# Shaping a minibinder against HPr

A methionine stands near the start of a short helix in the phosphocarrier protein HPr from Planctomycetota, offering a binder its flexible, sulfur-containing side chain. HPr is the target here, and the binder is an 87-residue helical miniprotein.

Target sequence: MPDDLEQAQREVVITNRQGLHARPVMKFVDLAMQYPCEVSVINGQQRADGKSPMEMMLLVGVPGTRLTLHARGERAAAALEALAQLIDSKFGED

Starting binder sequence: DNEREERFLRNLIAAAAPNYNPKDLRKLFTAAVREFEPEGPEYAKRMIREMLEILKRLREEYKGNPIIQEIIELLMEVLEEVLEELD

Predicted complex (target, then binder):
């Protein structure tokens, strides 16, 4: 059985100047899709499926926004490490 | 009235307008529209037609803004392409 109980959580801050516009969202989604686990992105009261471009675009993500990344399932910790690194590198922008 | 779809479209237009990149926008919007397909082709077609109606209204609302007009036309083009594939 995969590690259905594996969970990881990590707080990150959006620091690229344009925030979560189309290109960062697609980079995030494409990377999240490489992992079998569930990925969620939480901004206060809003929650988005990290593998859904539509839900991610509904999530408000201006520069300075603190997000909580949550993953559950196989390779959850590895997924969050990769996604946090993408965010920390400002999605390759700036 | 589909507030979720309208909010998504308004957010997308607002995010795209300052640095319009048709390739990035087309990729994201195509992926978002295809999220309706697992519910079945009739559901997806209904949602696409609803989004087309929203965009027609927004096109009039943003009359006189040529960058936003280009964005809306690209979004409508994507919707029409996906709709055609579902037929």
């Amino acid at each position: 059985m995969p590690d259905d109980l594996e969970q990881a959580q990590r707080e990150v801050v959006i620091t690229n100047r344009q925030g979560l516009h189309a290109r960062p969202v697609m980079k995030f989604v494409d990377l999240a899709m490489q992992y079998p686990c569930e990925v969620s992105v939480i901004n206060g009261q809003q929650r988005a499926d990290g593998k859904s471009p539509m839900e991610m675009m509904l999530l408000v993500g201006v520069p300075g926004t603190r997000l909580t990344l949550h993953a559950r399932g196989e390779r959850a910790a590895a997924a969050l490490e990769a996604l946090a690194q993408l965010i920390d590198s400002k999605f390759g922008e700036d | 009235d589909n507030e979720r779809e309208e909010r998504f479209l308004r957010n997308l237009i607002a995010a795209a307008a300052p640095n319009y990149n048709p390739k990035d926008l087309r990729k994201l919007f195509t992926a978002a529209v295809r999220e309706f397909e697992p519910e079945g082709p009739e559901y997806a077609k209904r949602m696409i037609r609803e989004m087309l109606e929203i965009l027609k209204r927004l096109r009039e609302e943003y009359k006189g803004n040529p960058i936003i007009q280009e964005i809306i036309e690209l979004l409508m083009e994507v919707l029409e392409e996906v709709l055609e594939e579902l037929d």

That methionine is the target's M54. It shares a nonpolar surface with M26, P53, M57 and L58, bordered by polar residues such as Q18, R23, D30 and S52. The binder covers this site with its first two helices and the loop between them.

All structures and binding outcomes here are computed predictions, with no experimental affinity data behind them. Each trial changes the parent sequence, meaning the best design so far, and is compared with it.

## The second helix and the target's methionines

With L28Y, the binder is expected to bind less tightly. In the parent, L28 of the second helix nestles among the target's A22, V25, M26 and M57. The variant has no reliably modelled pose, so any explanation is an inference, but a larger, rigid ring with a polar tip may fit poorly here. Leucine stays.

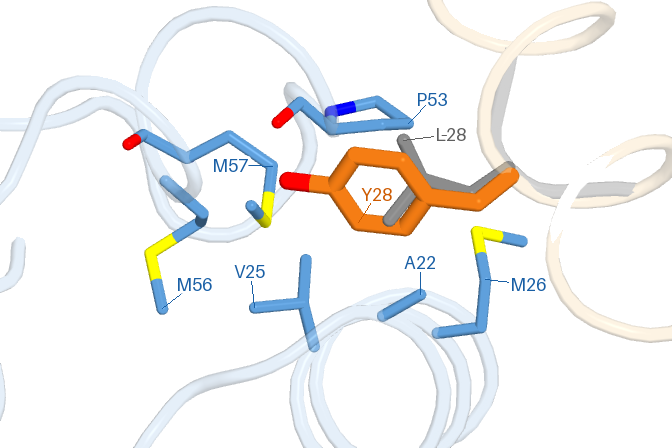
L28Y overlaid on the parent's pose near target A22, V25, M26 and M57, with the old side chain gray, the new one orange and target residues blue. The close-ups each come from a single predicted structure, whose polar contacts are dashed; some don't hold up in repeat predictions, and the text doesn't count them.

The binder with L12R/A32M is predicted to underperform the parent sequence by a wide margin. L12, in the first helix, only grazes the target's M57, while A32, in the second, rests against M54. No convincing complex emerges for the variant. A charge beside nonpolar surface or a long side chain in alanine's place could each be responsible, and both changes are dropped.

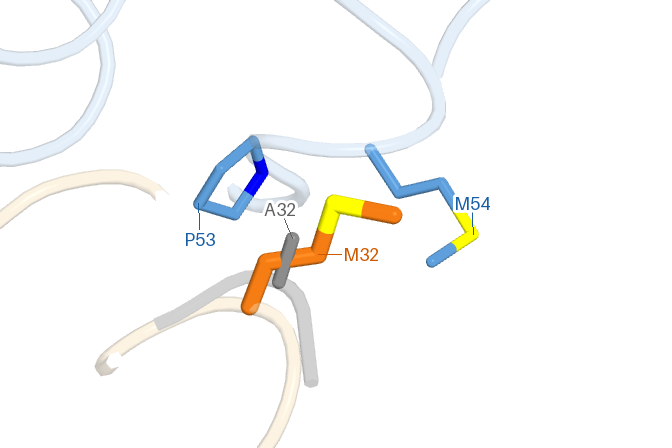
A32M overlaid on the parent's pose, beside target P53 and M54.

A32G weakens predicted binding to the target. Glycine removes the methyl group that meets the target's M54 and also tends to destabilize helices. Either effect could matter, though the variant's placement is too uncertain to tell. Alanine is retained.

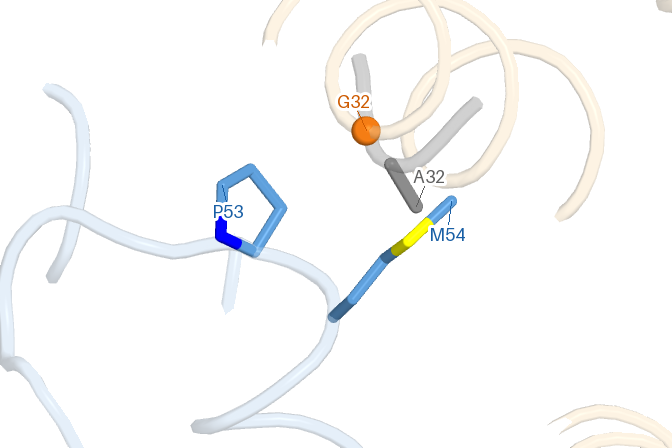
A32G beside target P53 and M54.

Against the target, the F36M variant performs far worse than the parent sequence in the predictions. F36, a turn beyond A32, also lies against the target's M54. The variant yields no dependable pose. Methionine is still nonpolar, so what it lacks may be the broad, rigid face of an aromatic ring, a common partner for methionine sulfur. F36 stays.

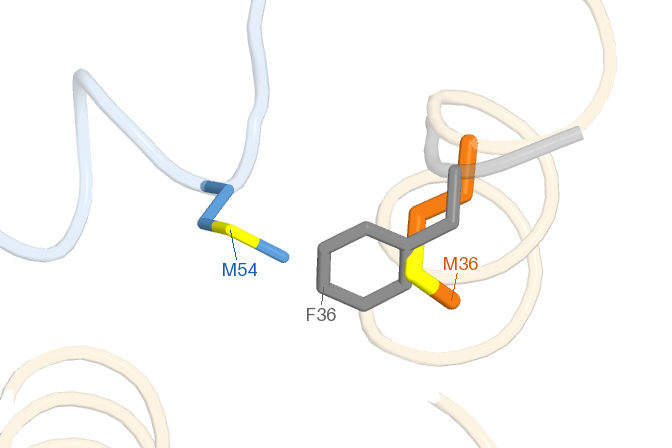
F36M beside target M54.

With A32Y/E35L in place, the binder is predicted to fall far short of the parent sequence. The binder's E35 hydrogen-bonds to the target's S52 and to the backbone of M54, at the start of a helix, where an acidic group is typically welcome. Leucine cannot make these bonds, and tyrosine may crowd M54. The variant cannot be placed with confidence and the two effects cannot be separated. Neither change is kept.

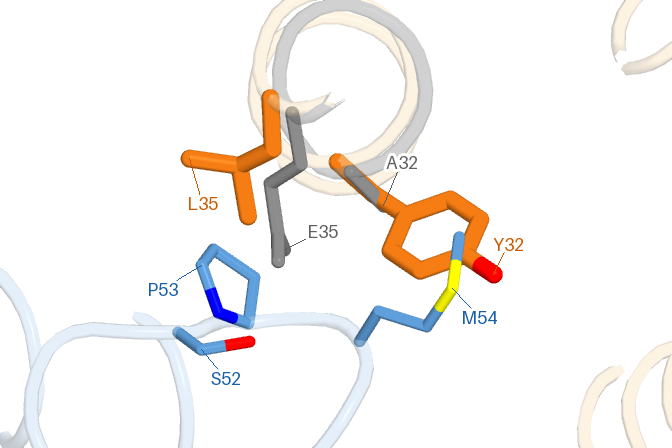
A32Y/E35L overlaid on the parent's pose, near target S52, P53 and M54.

## The first helix along M57 and L58

My read on L12V is a probable large gain in predicted affinity. Where leucine only brushes the target's M57, valine settles against it. A smaller side chain making better contact suggests that shape matters here: the compact valine may let the first helix sit more snugly. L12V enters the parent sequence.

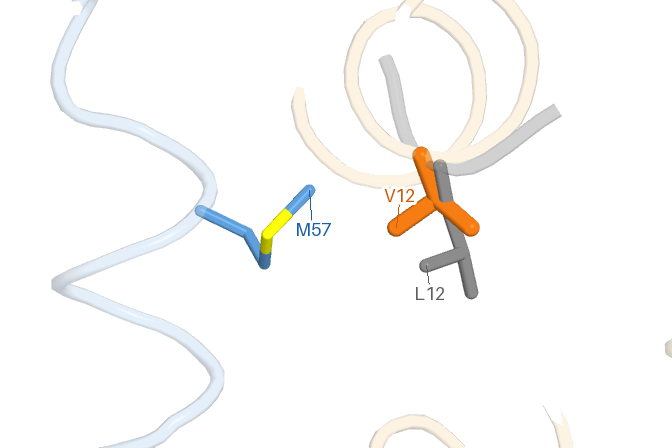
L12V beside target M57.

With F8R/E35I, the binder is expected to bind much less tightly. The binder's F8 spans the target's M54, M57 and L58. Arginine brings a charge to that greasy patch, while isoleucine gives up E35's hydrogen bonds. No trustworthy pose is found, and either change could account for the loss. Both are discarded.

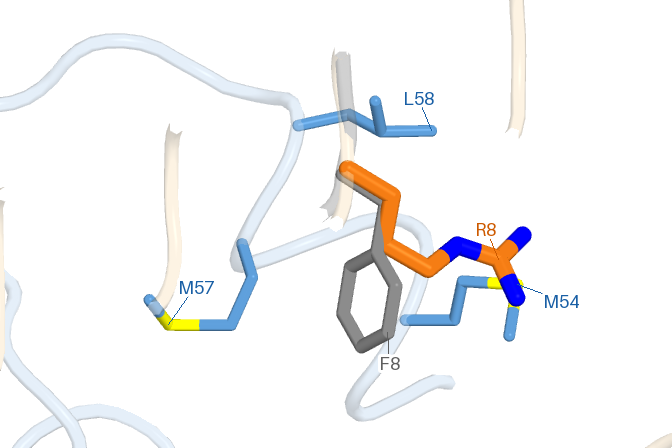
F8R overlaid on the parent's pose, against target M54, M57 and L58.

The binder with R7Q/N21D is predicted to outbind the parent sequence. Q7 leans on the target's L58 just as R7 does, and in this comparison neither asparagine nor aspartate at binder loop position 21 holds a steady target contact. The contacts therefore leave the gain unexplained. Both changes make the binder more negative, which might suit the target's R23, and they are carried forward together.

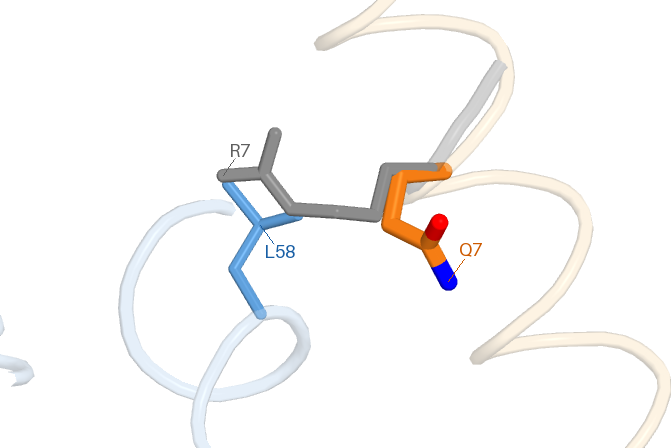
R7Q beside target L58.

F8M greatly weakens computed binding. Methionine reaches the same target residues as phenylalanine, namely M54, M57 and L58. Elsewhere, the binder's A32 gains contact with P53, and its K27 loses a salt bridge to D30. Touching the same neighbors is apparently not enough; the flat ring probably fills the space and steadies the interface better than a flexible chain. F8 stays.

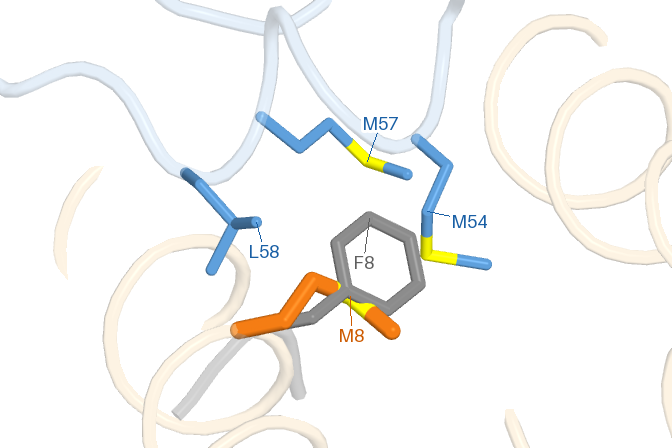
F8M against target M54, M57 and L58.

## The second helix and the loop before it

Against the target, the A32V/L74F variant is predicted to perform better than the parent sequence. Valine keeps alanine's contact with the target's M54 and extends to P53, while the binder's L28 loses touch with V25. Position 74, in the fourth helix, has no stable target contact before or after. A modest increase in bulk at 32 is a plausible cause, but F74 could act through the binder's fold. Both join the parent sequence.

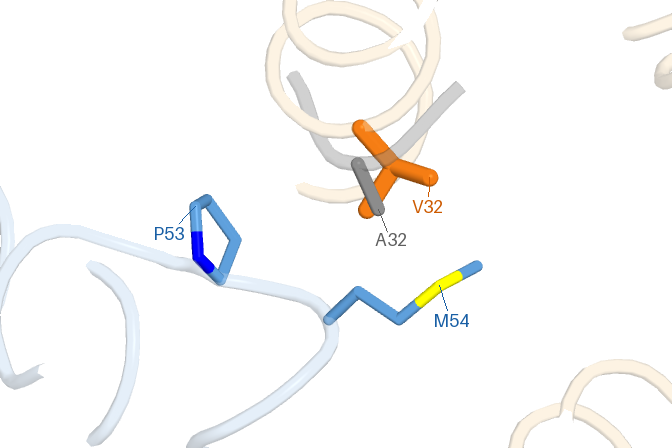
A32V beside target P53 and M54.

With K27Y/L28Y in place, the binder underperforms the parent sequence in the modelling. Y27 still lies on the target's M26 but trades lysine's salt bridge to D30 for a hydrogen bond. Y28 keeps leucine's neighbors, adds V25 and P53, and hydrogen-bonds to the P53 backbone. Meanwhile, the binder's N19 loses contact with Q18, and its A31 with P53. The larger ring may win its new contacts by displacing the binder slightly. The pair is rejected.

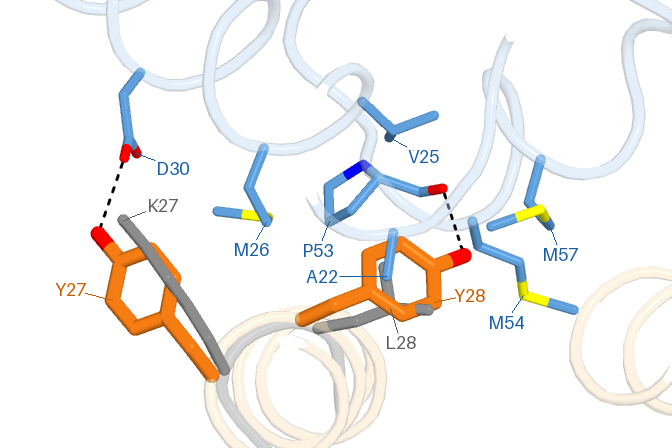
K27Y/L28Y among target A22, V25, M26, D30, P53 and M57.

For N19D/M76I, the predictions suggest no real difference in affinity. In the binder's loop, N19 rests against the target's Q18, whereas D19 hardly reaches it. The backbone of the binder's A15 gains a hydrogen bond to Q18, perhaps in compensation. Position 76, in the fourth helix, stays clear of the target. The parent sequence stands.

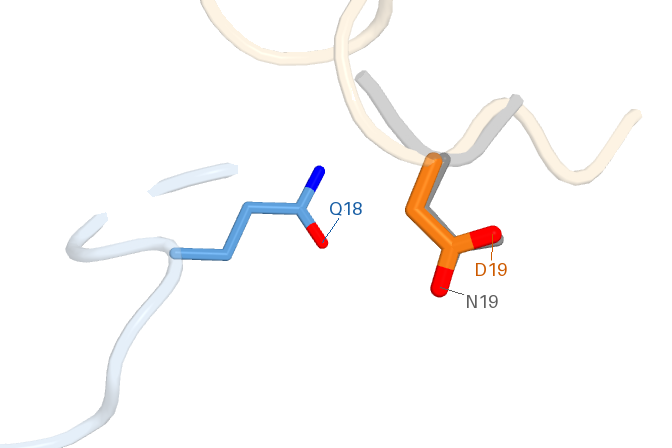
N19D beside target Q18.

With K27Y alone, the binder is expected to bind about as tightly as the parent. Tyrosine preserves the contact with the target's M26 and replaces the D30 salt bridge with packing and a hydrogen bond, apparently an even trade. This points to L28Y as the liability in the earlier pair. With nothing gained, K27 stays.

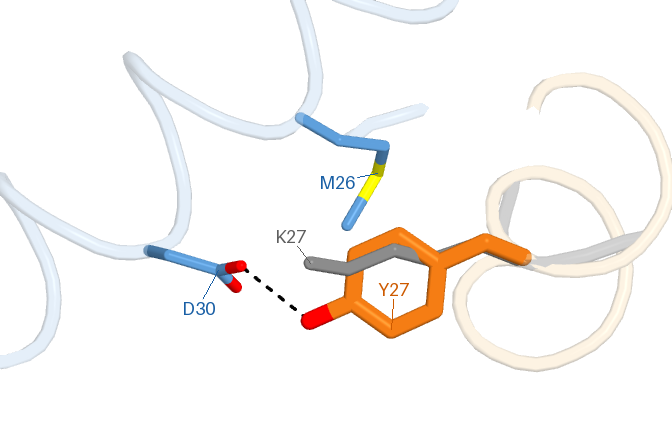
K27Y beside target M26 and D30.

## The nonpolar center and the supporting scaffold

The binder with F8I is predicted to trail the parent sequence by a long way. Isoleucine meets the target's M54 and L58 but no longer reaches M57, and the binder's R4 loses its salt bridge to E55. New contacts, from the binder's L28 to V25 and its E35 to M54, do not appear to compensate. As with methionine, a nonpolar side chain seems a poor substitute without the ring's size and shape. F8 is retained.

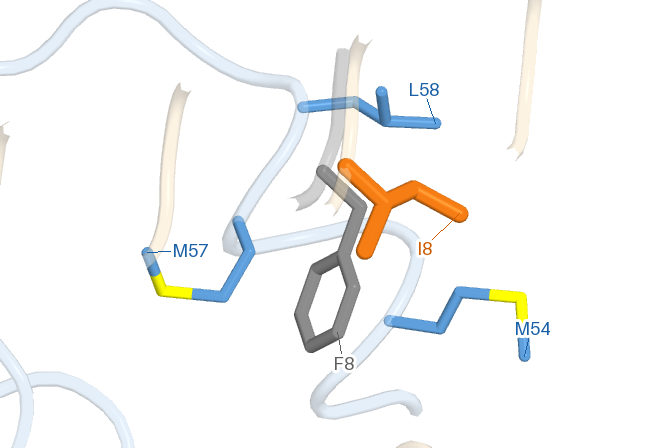
F8I against target M54, M57 and L58.

L28Y, tried alone on the present parent sequence, sharply weakens predicted binding. Leucine's fit among the target's A22, M26 and M57 gives way to a complex that cannot be modelled reliably. This agrees with the earlier suggestion that tyrosine is too bulky here, and L28 stays.

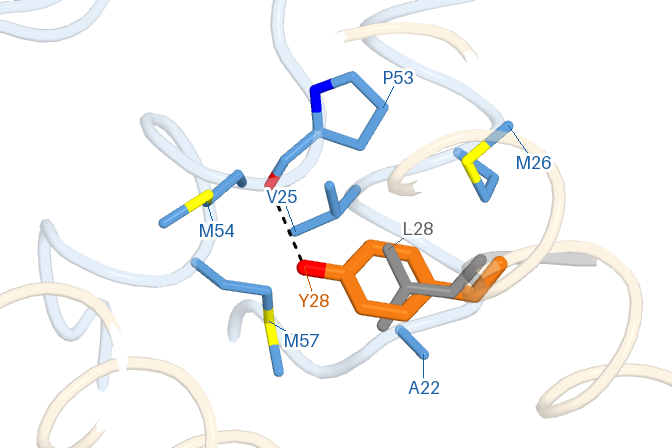
L28Y near target A22, V25, M26, P53 and M57.

Against the target, the M76I/D87Q variant is expected to perform on par with the parent sequence. Neither fourth-helix position 76 nor terminal position 87 keeps a contact with the target, before or after, which fits the neutral result. The changes are not adopted.

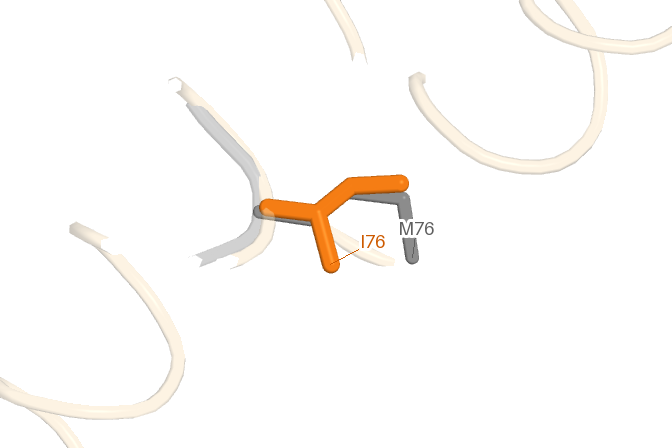
M76I, with no target residue close enough to be drawn.

## What HPr wants from a binder

The best design carries R7Q/L12V/N21D/A32V/L74F. It is predicted to bind far better than the starting design, through a confidently modelled interface.

Final binder sequence: DNEREEQFLRNVIAAAAPNYDPKDLRKLFTAVVREFEPEGPEYAKRMIREMLEILKRLREEYKGNPIIQEIIEFLMEVLEEVLEELD

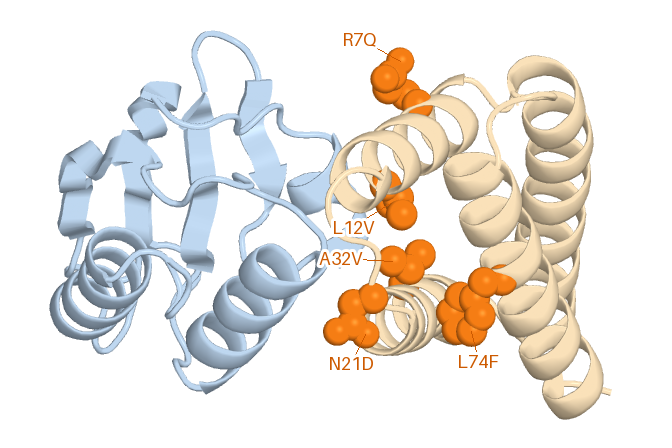
The final complex, with the target pale blue, the binder pale orange and side chains that differ from the start shown as orange spheres.

The predictions favor closely fitted nonpolar side chains over the target's methionines. On the binder, that means phenylalanine at 8 across M54, M57 and L58, phenylalanine at 36 against M54, and leucine at 28 among A22, M26 and M57. Compact valine suits position 12 beside M57 and probably position 32 beside P53 and M54, although the latter is only tested together with L74F.

Around this center, the models favor polar partners. The binder's E35 bonds to S52 and the M54 backbone, and both variants that replace it fare far worse, though each carries another change. Its N11 bonds to the backbone of M57 and L58, and its R4 pairs with E55. Its D24 pairs with R23, as does D21 in the final model, a possible clue to the gain from R7Q/N21D. Position 27 accepts either lysine or tyrosine facing M26 and D30.

The predictions argue against giving up the rings at 8 and 36, putting tyrosine at 28 or shrinking 32 to glycine. Less certainly, since the evidence comes from paired changes, they also discourage arginine at 8 or 12, large side chains at 32 and nonpolar ones at 35.